Minibinder mutations against a Bacteroidota 3-hydroxyacyl-CoA dehydrogenase C-terminal domain-containing protein

Target sequence: MLVLVITNDALREELLACAPADDSVHFNFIQHPGHYQGSAAPDACIDLLFDNTTDRINWLNGLGSPLVVINAVAATLAGTDAGFVRINGWPGFLRRPLMEAAAVNESNRNKAEELFVLLGRKAEWVPDISGFLTARVVASIINEAFFALEENISTEQEIDTAMKLGTNYPFGPFEWSEKIGLAAVYSLLAGLEKEESRYTPCKLLEKKALI

Starting binder, 75 residues: MKKIDIDEDFIIRLFRSFLKFLKKNAGKSTPEIAEKVTAKFKKLIESMRDNNKEYYKVFKYVYKFINGKDFDFYK

Modelled complex:
């Protein structure tokens, strides 16, 4: 099985973190579509650097791969291509043995599950919504931590420490924001705010994300 | 295709309540705060488990995704 992966070094390491040794699967890692030199369509493509542009969508569709998986947390399939499979590939999440995913049709879902097994993952299927379930929750926790920081409740370090000790999560909210990238968190919240005001980004979060 | 019903609002409110609790306890030592935070979080999870099974399902899902293991209330 030949799998084309569009990725950077960090996300490549995360993608392979749970992968068993398996000589039946061959990965071709590239950092940009223009680096692809294949003459035959790959059996699958994983675009971890998907940018939700018309050019990228057209390139992926022209590839001829029977399965296209995109790392798209804020963007939905309704706004891209219903033939793709979305995954939650935020930094720190991609390395998990569970793959939070969305697909429109059952055939693509089944192909994606077979691919995820080769990567050492089980799919957790959710509706095709912006932020899936987990990214909505994490972004909202980060947002609430920024509101607490604005109110001078405590320091970032103290909030992160208390949250980790109290919840048994691997990271506190400010540590998560650094791993994910605050711009990505802000972008998701700003998009969700258009649907519901409870996602209104904290002004301090917005200010720090835009720097 | 298995559909997960998503209503994350209760989980957001749970963490909001918990952050307000941190505000109420500002100025206390980190170990004392951690004990009170753990006790508060466990009470909130108990209330969710007993009174809102749909929210409890969402909480367990997020916990499993983030931690890579099932939530065990009694640990």
């Amino acid at each position: 099985m030949l799998v084309l992966v569009i990725t950077n070094d960090a996300l490549r390491e995360e993608l392979l973190a749970c992968a068993p040794a398996d000589d039946s699967v061959h990965f071709n890692f590239i950092q940009h579509p223009g680096h692809y030199q294949g003459s035959a369509a790959p059996d699958a493509c994983i675009d971890l650097l998907f940018d939700n542009t018309t050019d990228r969508i057209n390139w992926l569709n022209g590839l001829g791969s029977p399965l296209v998986v995109i790392n798209a947390v804020a963007a939905t399939l309704a706004g891209t291509d219903a033939g793709f499979v979305r995954i939650n590939g935020w930094p720190g999440f991609l390395r998990r043995p569970l793959m939070e995913a969305a697909a429109v049709n059952e055939s693509n879902r089944n192909k994606a599950e077979e691919l995820f097994v080769l990567l050492g993952r089980k799919a957790e299927w959710v509706p095709d919504i912006s932020g899936f379930l987990t990214a909505r929750v994490v972004a909202s926790i980060i947002n609430e931590a920024f509101f607490a920081l604005e109110e001078n409740i405590s320091t970032e370090q103290e909030i992160d420490t208390a949250m980790k000790l109290g919840t048994n999560y691997p990271f506190g909210p400010f540590e998560w924001s650094e791993k994910i990238g605050l711009a990505a968190v802000y972008s998701l919240l700003a998009g969700l705010e258009k649907e519901e005001s409870r996602y209104t980004p904290c002004k301090l979060l917005e200010k720090k994300a835009l720097i | 295709m298995k559909k997960i019903d998503i209503d994350e609002d209760f989980i957001i409110r749970l963490f909001r309540s918990f952050l307000k609790f941190l505000k109420k306890n500002a100025g206390k030592s980190t170990p004392e705060i951690a004990e009170k935070v753990t006790a508060k979080f466990k009470k909130l999870i108990e209330s969710m488990r007993d009174n809102n099974k749909e929210y409890y399902k969402v909480f367990k899902y997020v916990y499993k995704f983030i931690n890579g293991k099932d939530f065990d209330f009694y640990k």

The target site is largely helical. Binder helix 1 runs past target Arg136, Ile141, Glu144 and Met163, helix 2 meets Gly166 and Thr167, and helix 3 lies against Phe93, Leu98, Thr134 and Tyr169. Below, residues numbered up to 75 are the binder's, and higher numbers are the target's.

All structures and binding changes are computed predictions, unconfirmed by measurement. Each step mutates the template, meaning the best design so far, which changes only where stated.

Step 1. F15M and V62A replace Phe15, which lies against Ile141, Met163, Thr167 and Tyr169, and Val62, which touches Val137. Predicted binding is judged far worse than the template's. The variant cannot be placed reliably, and either mutation may cost hydrophobic contact.

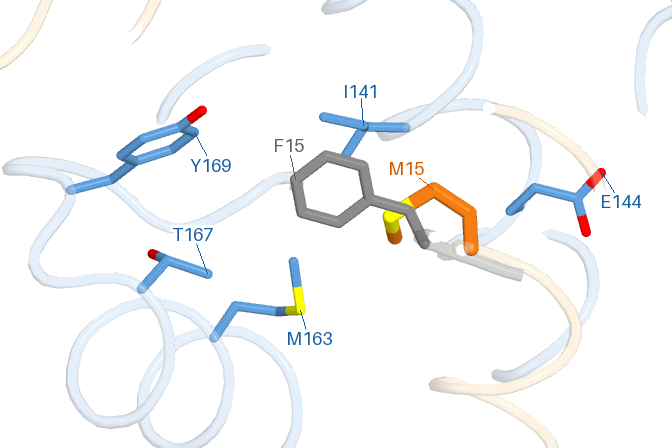
F15M near target Ile141, Met163 and Tyr169, with the old side chain gray, the new one orange and target residues blue. These views use one predicted model apiece and draw its polar contacts as dashes; the text follows the consensus of the predictions, so the two can differ.

Step 2. I11E, L22S and I66P alter Ile11, which grazes Val137, Leu22, which meets Ala162, and Ile66, which sits against Thr134, Tyr169, Pro170 and Trp176 and hydrogen-bonds to Arg96 through its backbone. The modelled complex shows severely impaired binding, and its arrangement is uncertain. Polar replacements may suit these nonpolar contacts poorly, and proline could distort helix 3.

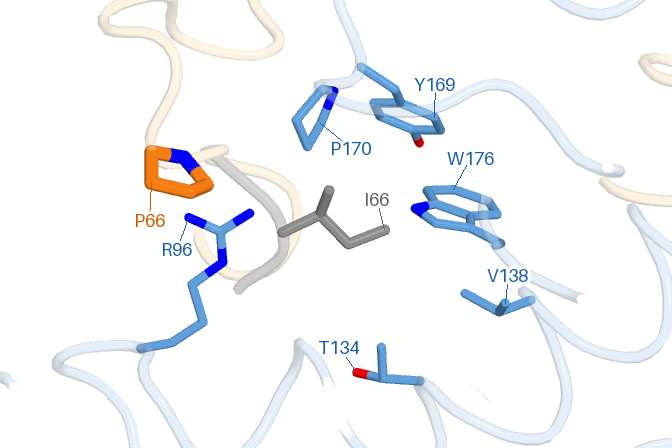
I66P laid onto the earlier design's pose, near target Arg96, Tyr169 and Trp176.

Step 3. E8S and N67H accompany F15M. Glu8 forms salt bridges with Arg136 and Arg198 and a hydrogen bond with Tyr199, while Asn67 touches Tyr169. Predicted affinity stays about level. Ser8 keeps the hydrogen bond, Met15 contacts Ile141, Glu144 and Met163, and His67 bonds to the Asn168 backbone. Methionine is tolerated here, which casts suspicion on V62A in step 1.

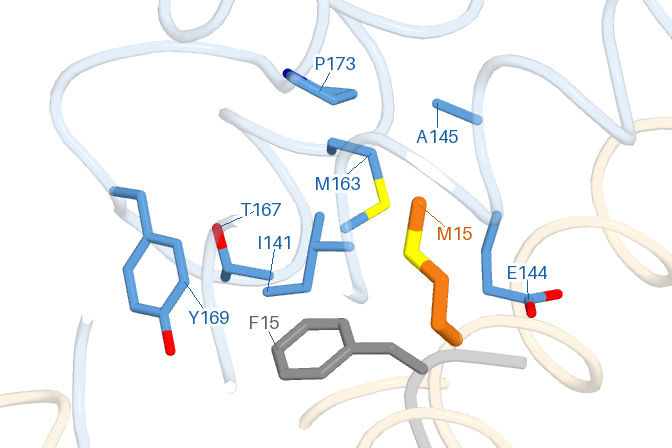
F15M among target Ile141, Glu144 and Met163.

Step 4. K23R, A34S and F65Y change Lys23, which pairs with Glu151 and touches Ile153, Ala34, which brushes Leu165, and Phe65, which rests against Phe93, Leu98, Glu100 and Thr134. The set is computed to be roughly affinity-neutral. The new residues keep the same partners, probably because charge, small size and aromatic ring are each preserved.

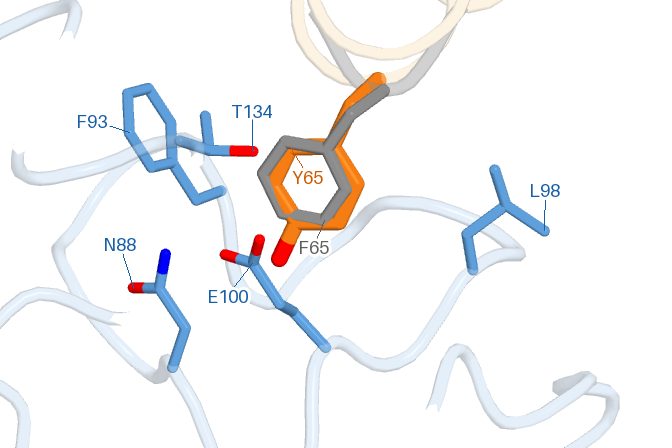
F65Y beside target Phe93, Leu98, Glu100 and Thr134.

Step 5. I12V shortens a side chain touching Ser140, and R16E reverses the charge that pairs with Glu144. We'd expect weaker binding than the template's. No dependable pose emerges, but an acid facing Glu144 would plausibly turn attraction into repulsion.

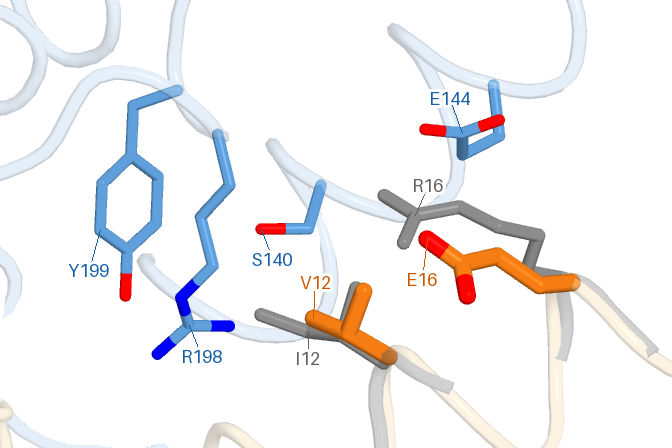
I12V and R16E near target Ser140 and Glu144.

Step 6. R16H and N67W replace the arginine paired with Glu144 and the asparagine beside Tyr169. Probably, they leave the binder holding the target far less tightly. The model cannot settle on a placement. Histidine, shorter and mostly uncharged, may forfeit the salt bridge, and tryptophan may be too bulky.

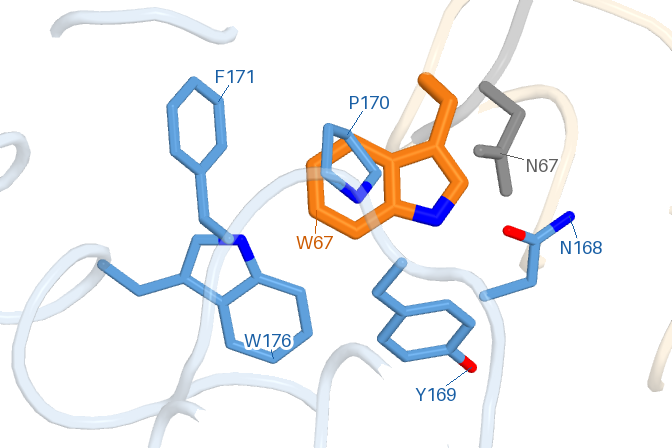
N67W near target Asn168, Tyr169 and Pro170.

Step 7. F18K, L22A and F41I change Phe18, which contacts Met163 and Thr167, Leu22, next to Ala162, and Phe41, next to Thr167. Modelled binding is judged worse, and the pose is unresolved. Together the mutations probably strip hydrophobic cover from this stretch of the target.

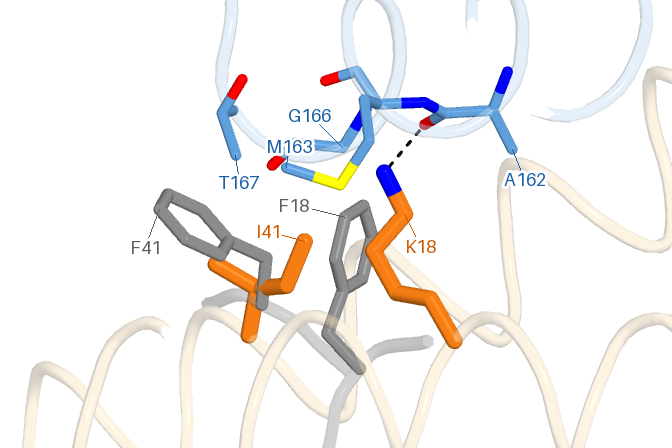
F18K and F41I near target Met163, Gly166 and Thr167.

Step 8. I12V and K64V alter residues touching Ser140 and Leu98, respectively. The predicted complex shows essentially unchanged binding. Val12 reaches Ser140 and Glu144, while Val64 only skims Leu98. Since valine serves at position 12, R16E is the likelier cause of the loss in step 5.

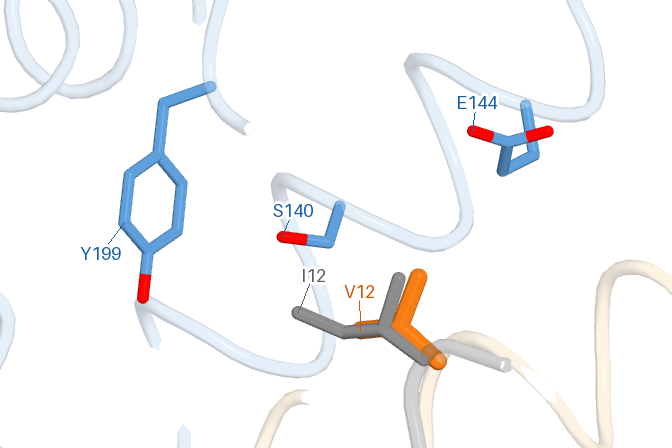
I12V beside target Ser140 and Glu144.

Step 9. I4M changes a loop residue in faint contact with Trp125, Val126 and Pro127, and N67Y changes the neighbor of Tyr169. Predicted affinity falls, and no trustworthy pose is available to explain why. Alongside step 6, this hints that position 67 accepts histidine more readily than larger rings.

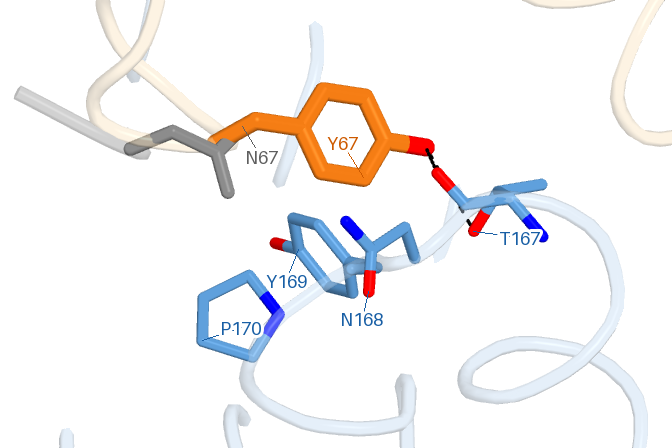
N67Y near target Asn168, Tyr169 and Pro170.

Step 10. I4F enlarges the same loop residue, and E8R reverses the charge paired with Arg136 and Arg198. The combination is predicted to be about affinity-neutral. Phe4 meets Pro127 and Leu133, while Arg8 sits near both arginines yet still bonds to Tyr199. New contact may offset repulsion, or, as step 3 suggests, the salt bridges may matter little.

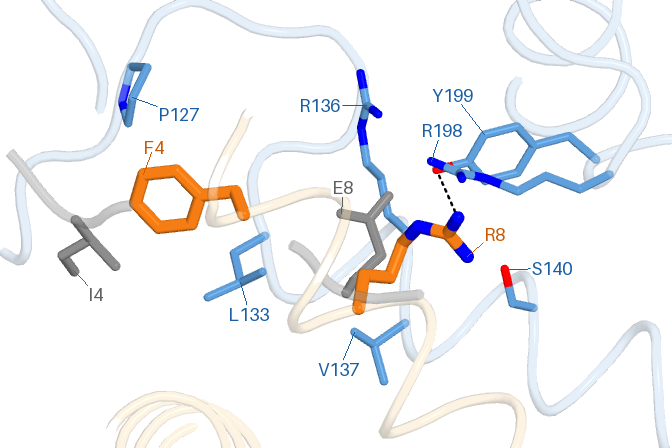
E8R and I4F with target Pro127, Leu133, Arg136 and Arg198.

Step 11. E8W and L19F replace Glu8, the partner of those arginines, and Leu19, which touches Glu144 and Met163. We'd expect far stronger binding than the template's, and this variant becomes the template. Trp8 lies along Leu133, Arg136, Val137 and Arg198. Phe19 keeps leucine's contacts and adds Ala145, Ala148 and Ile159. Either ring may help by burying more nonpolar surface.

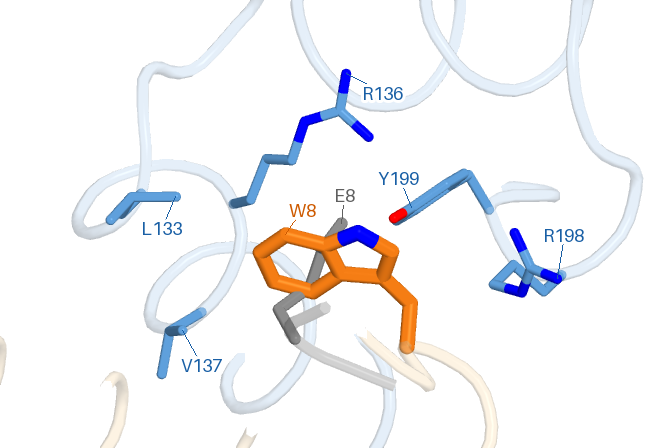
E8W against target Leu133, Arg136, Val137 and Arg198.

Step 12. W8D, L22I and K75D change the new tryptophan, the leucine at Ala162, and a terminal lysine with no lasting target contact. Probably, they leave the binder gripping more tightly, and all are carried forward. Asp8 pairs with Arg198 and bonds to Tyr199, Ile22 adds Ile159, and Asp75 stays off the interface. Their shares are unknown, but with tryptophan dispensable, Phe19 looks the likelier source of the previous gain.

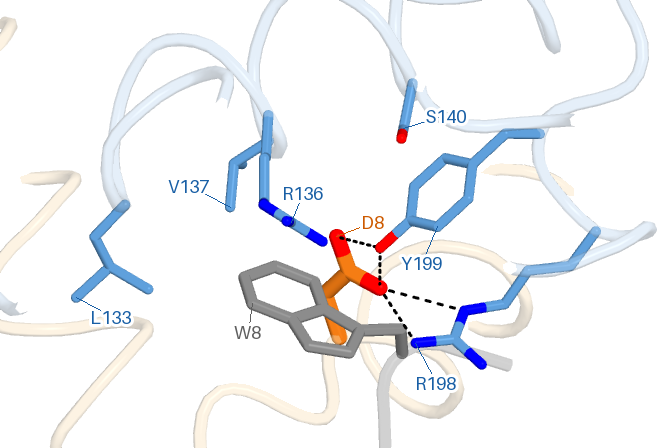
W8D near target Arg136, Arg198 and Tyr199.

Step 13. F21V and F65S replace Phe21, which makes no persistent target contact, and Phe65, the ring against Phe93, Leu98, Glu100 and Thr134. Computed binding is judged worse. Ser65 hydrogen-bonds to Thr134 but loses the other partners, probably a poor exchange for a ring. Val21 stays clear of the target, though it could affect the binder's fold.

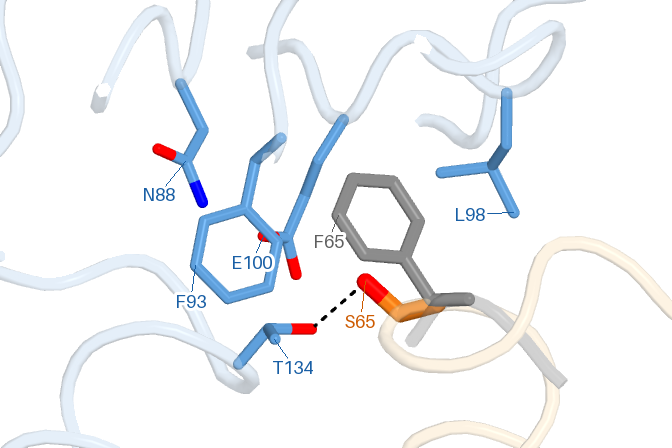
F65S beside target Phe93, Leu98 and Thr134.

Step 14. F19R and N67D alter Phe19, now nestled among Ile141, Glu144, Ala145, Ile159, Met163 and Pro173, and Asn67, which touches Tyr169 and bonds to the Asn168 backbone. The modelled complex shows greatly impaired binding. Arg19 forms salt bridges with Glu144 and Glu151 but leaves the hydrophobic pocket, and Asp67 loses both of asparagine's partners. The new ion pairs apparently cannot compensate.

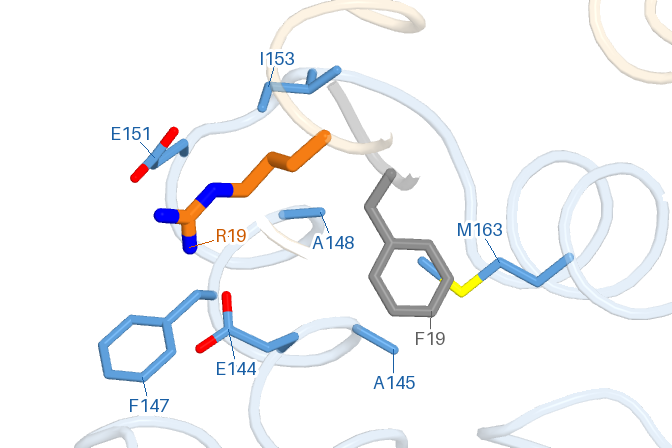
F19R near target Glu144, Phe147, Ala148 and Glu151.

Step 15. Y63R and F65G replace Tyr63, which touches Tyr169 and bonds to the Thr167 backbone, and the Phe65 ring beside Phe93 and Leu98. Predicted affinity falls sharply. Arg63 keeps Tyr169 without the hydrogen bond, and Gly65 merely brushes Arg96 and Pro97. The missing ring is a likely cause, and glycine may also loosen the helix.

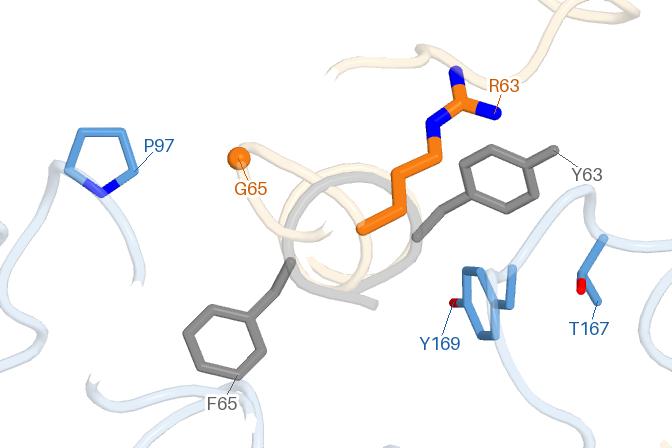
F65G and Y63R near target Pro97, Thr167 and Tyr169, with the old binder laid onto the new pose.

Step 16. F18S and V37T change Phe18, against Met163 and Thr167, and Val37, against Ala162, Leu165 and Gly166. The pair is predicted to be strongly affinity-reducing. Ser18 loses touch with the target, and Thr37 only grazes Ala162 and Gly166. As in step 7, this patch seems to need nonpolar cover.

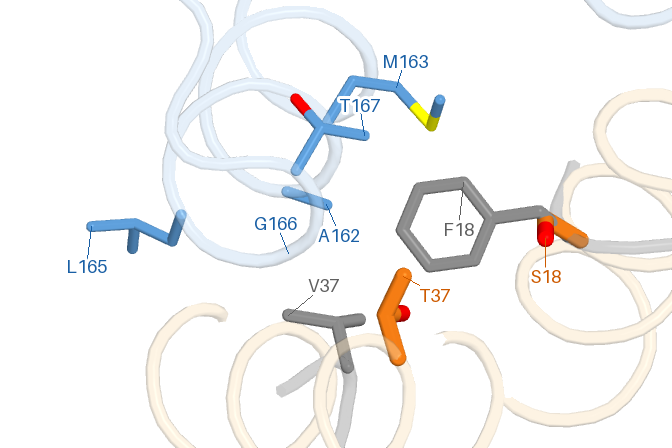
V37T and F18S near target Ala162, Met163, Gly166 and Thr167.

Step 17. M1F and G68E change loop residues in light contact with the target, Met1 at Glu124 and Leu133 and Gly68 at Arg96. We'd expect stronger binding than the template's, and both are kept. Phe1 rests on Leu133, while Glu68 pairs with Arg96 and touches Pro97. Either may help by firming up a loose edge of the interface.

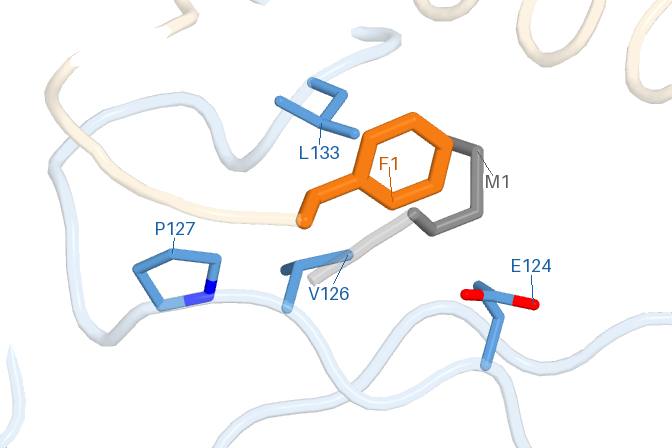
M1F near target Glu124, Pro127 and Leu133.

The step 17 variant is the best overall, carrying M1F, E8D, L19F, L22I, G68E and K75D relative to the start. Its interface is confidently modelled, and its predicted binding is far stronger than the starting binder's.

Final binder: FKKIDIDDDFIIRLFRSFFKFIKKNAGKSTPEIAEKVTAKFKKLIESMRDNNKEYYKVFKYVYKFINEKDFDFYD

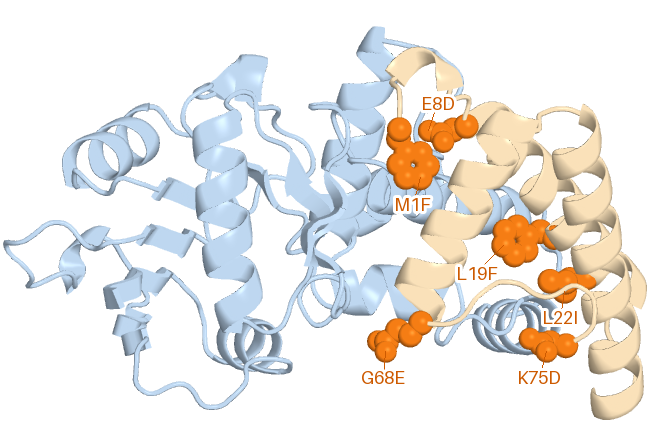
The final complex, with the target pale blue, the binder pale orange and side chains that differ from the start as orange spheres.

The predictions favor a hydrophobic center, though each position is judged from combined mutations. Phenylalanine at binder position 19 fills the pocket around target Ala145, Ile159 and Met163, and an aromatic ring at 65 covers Phe93 and Leu98. Nonpolar side chains at 15, 18, 22, 37 and 41 cover the stretch from Ala162 to Thr167, with Val62 and Ile66 anchoring helix 3.

At the rim, the models favor arginine at 16 facing Glu144, an acid at 68 facing Arg96, and phenylalanine at 1 against Leu133. Position 8 accepts varied chemistry, and conservative changes at 12, 15, 23 and 65 appear tolerated. The predictions argue against small or charged replacements for the central hydrophobic residues, even when these add polar bonds. They also disfavor an acid at 16, proline at 66 and, more tentatively, a large ring at 67.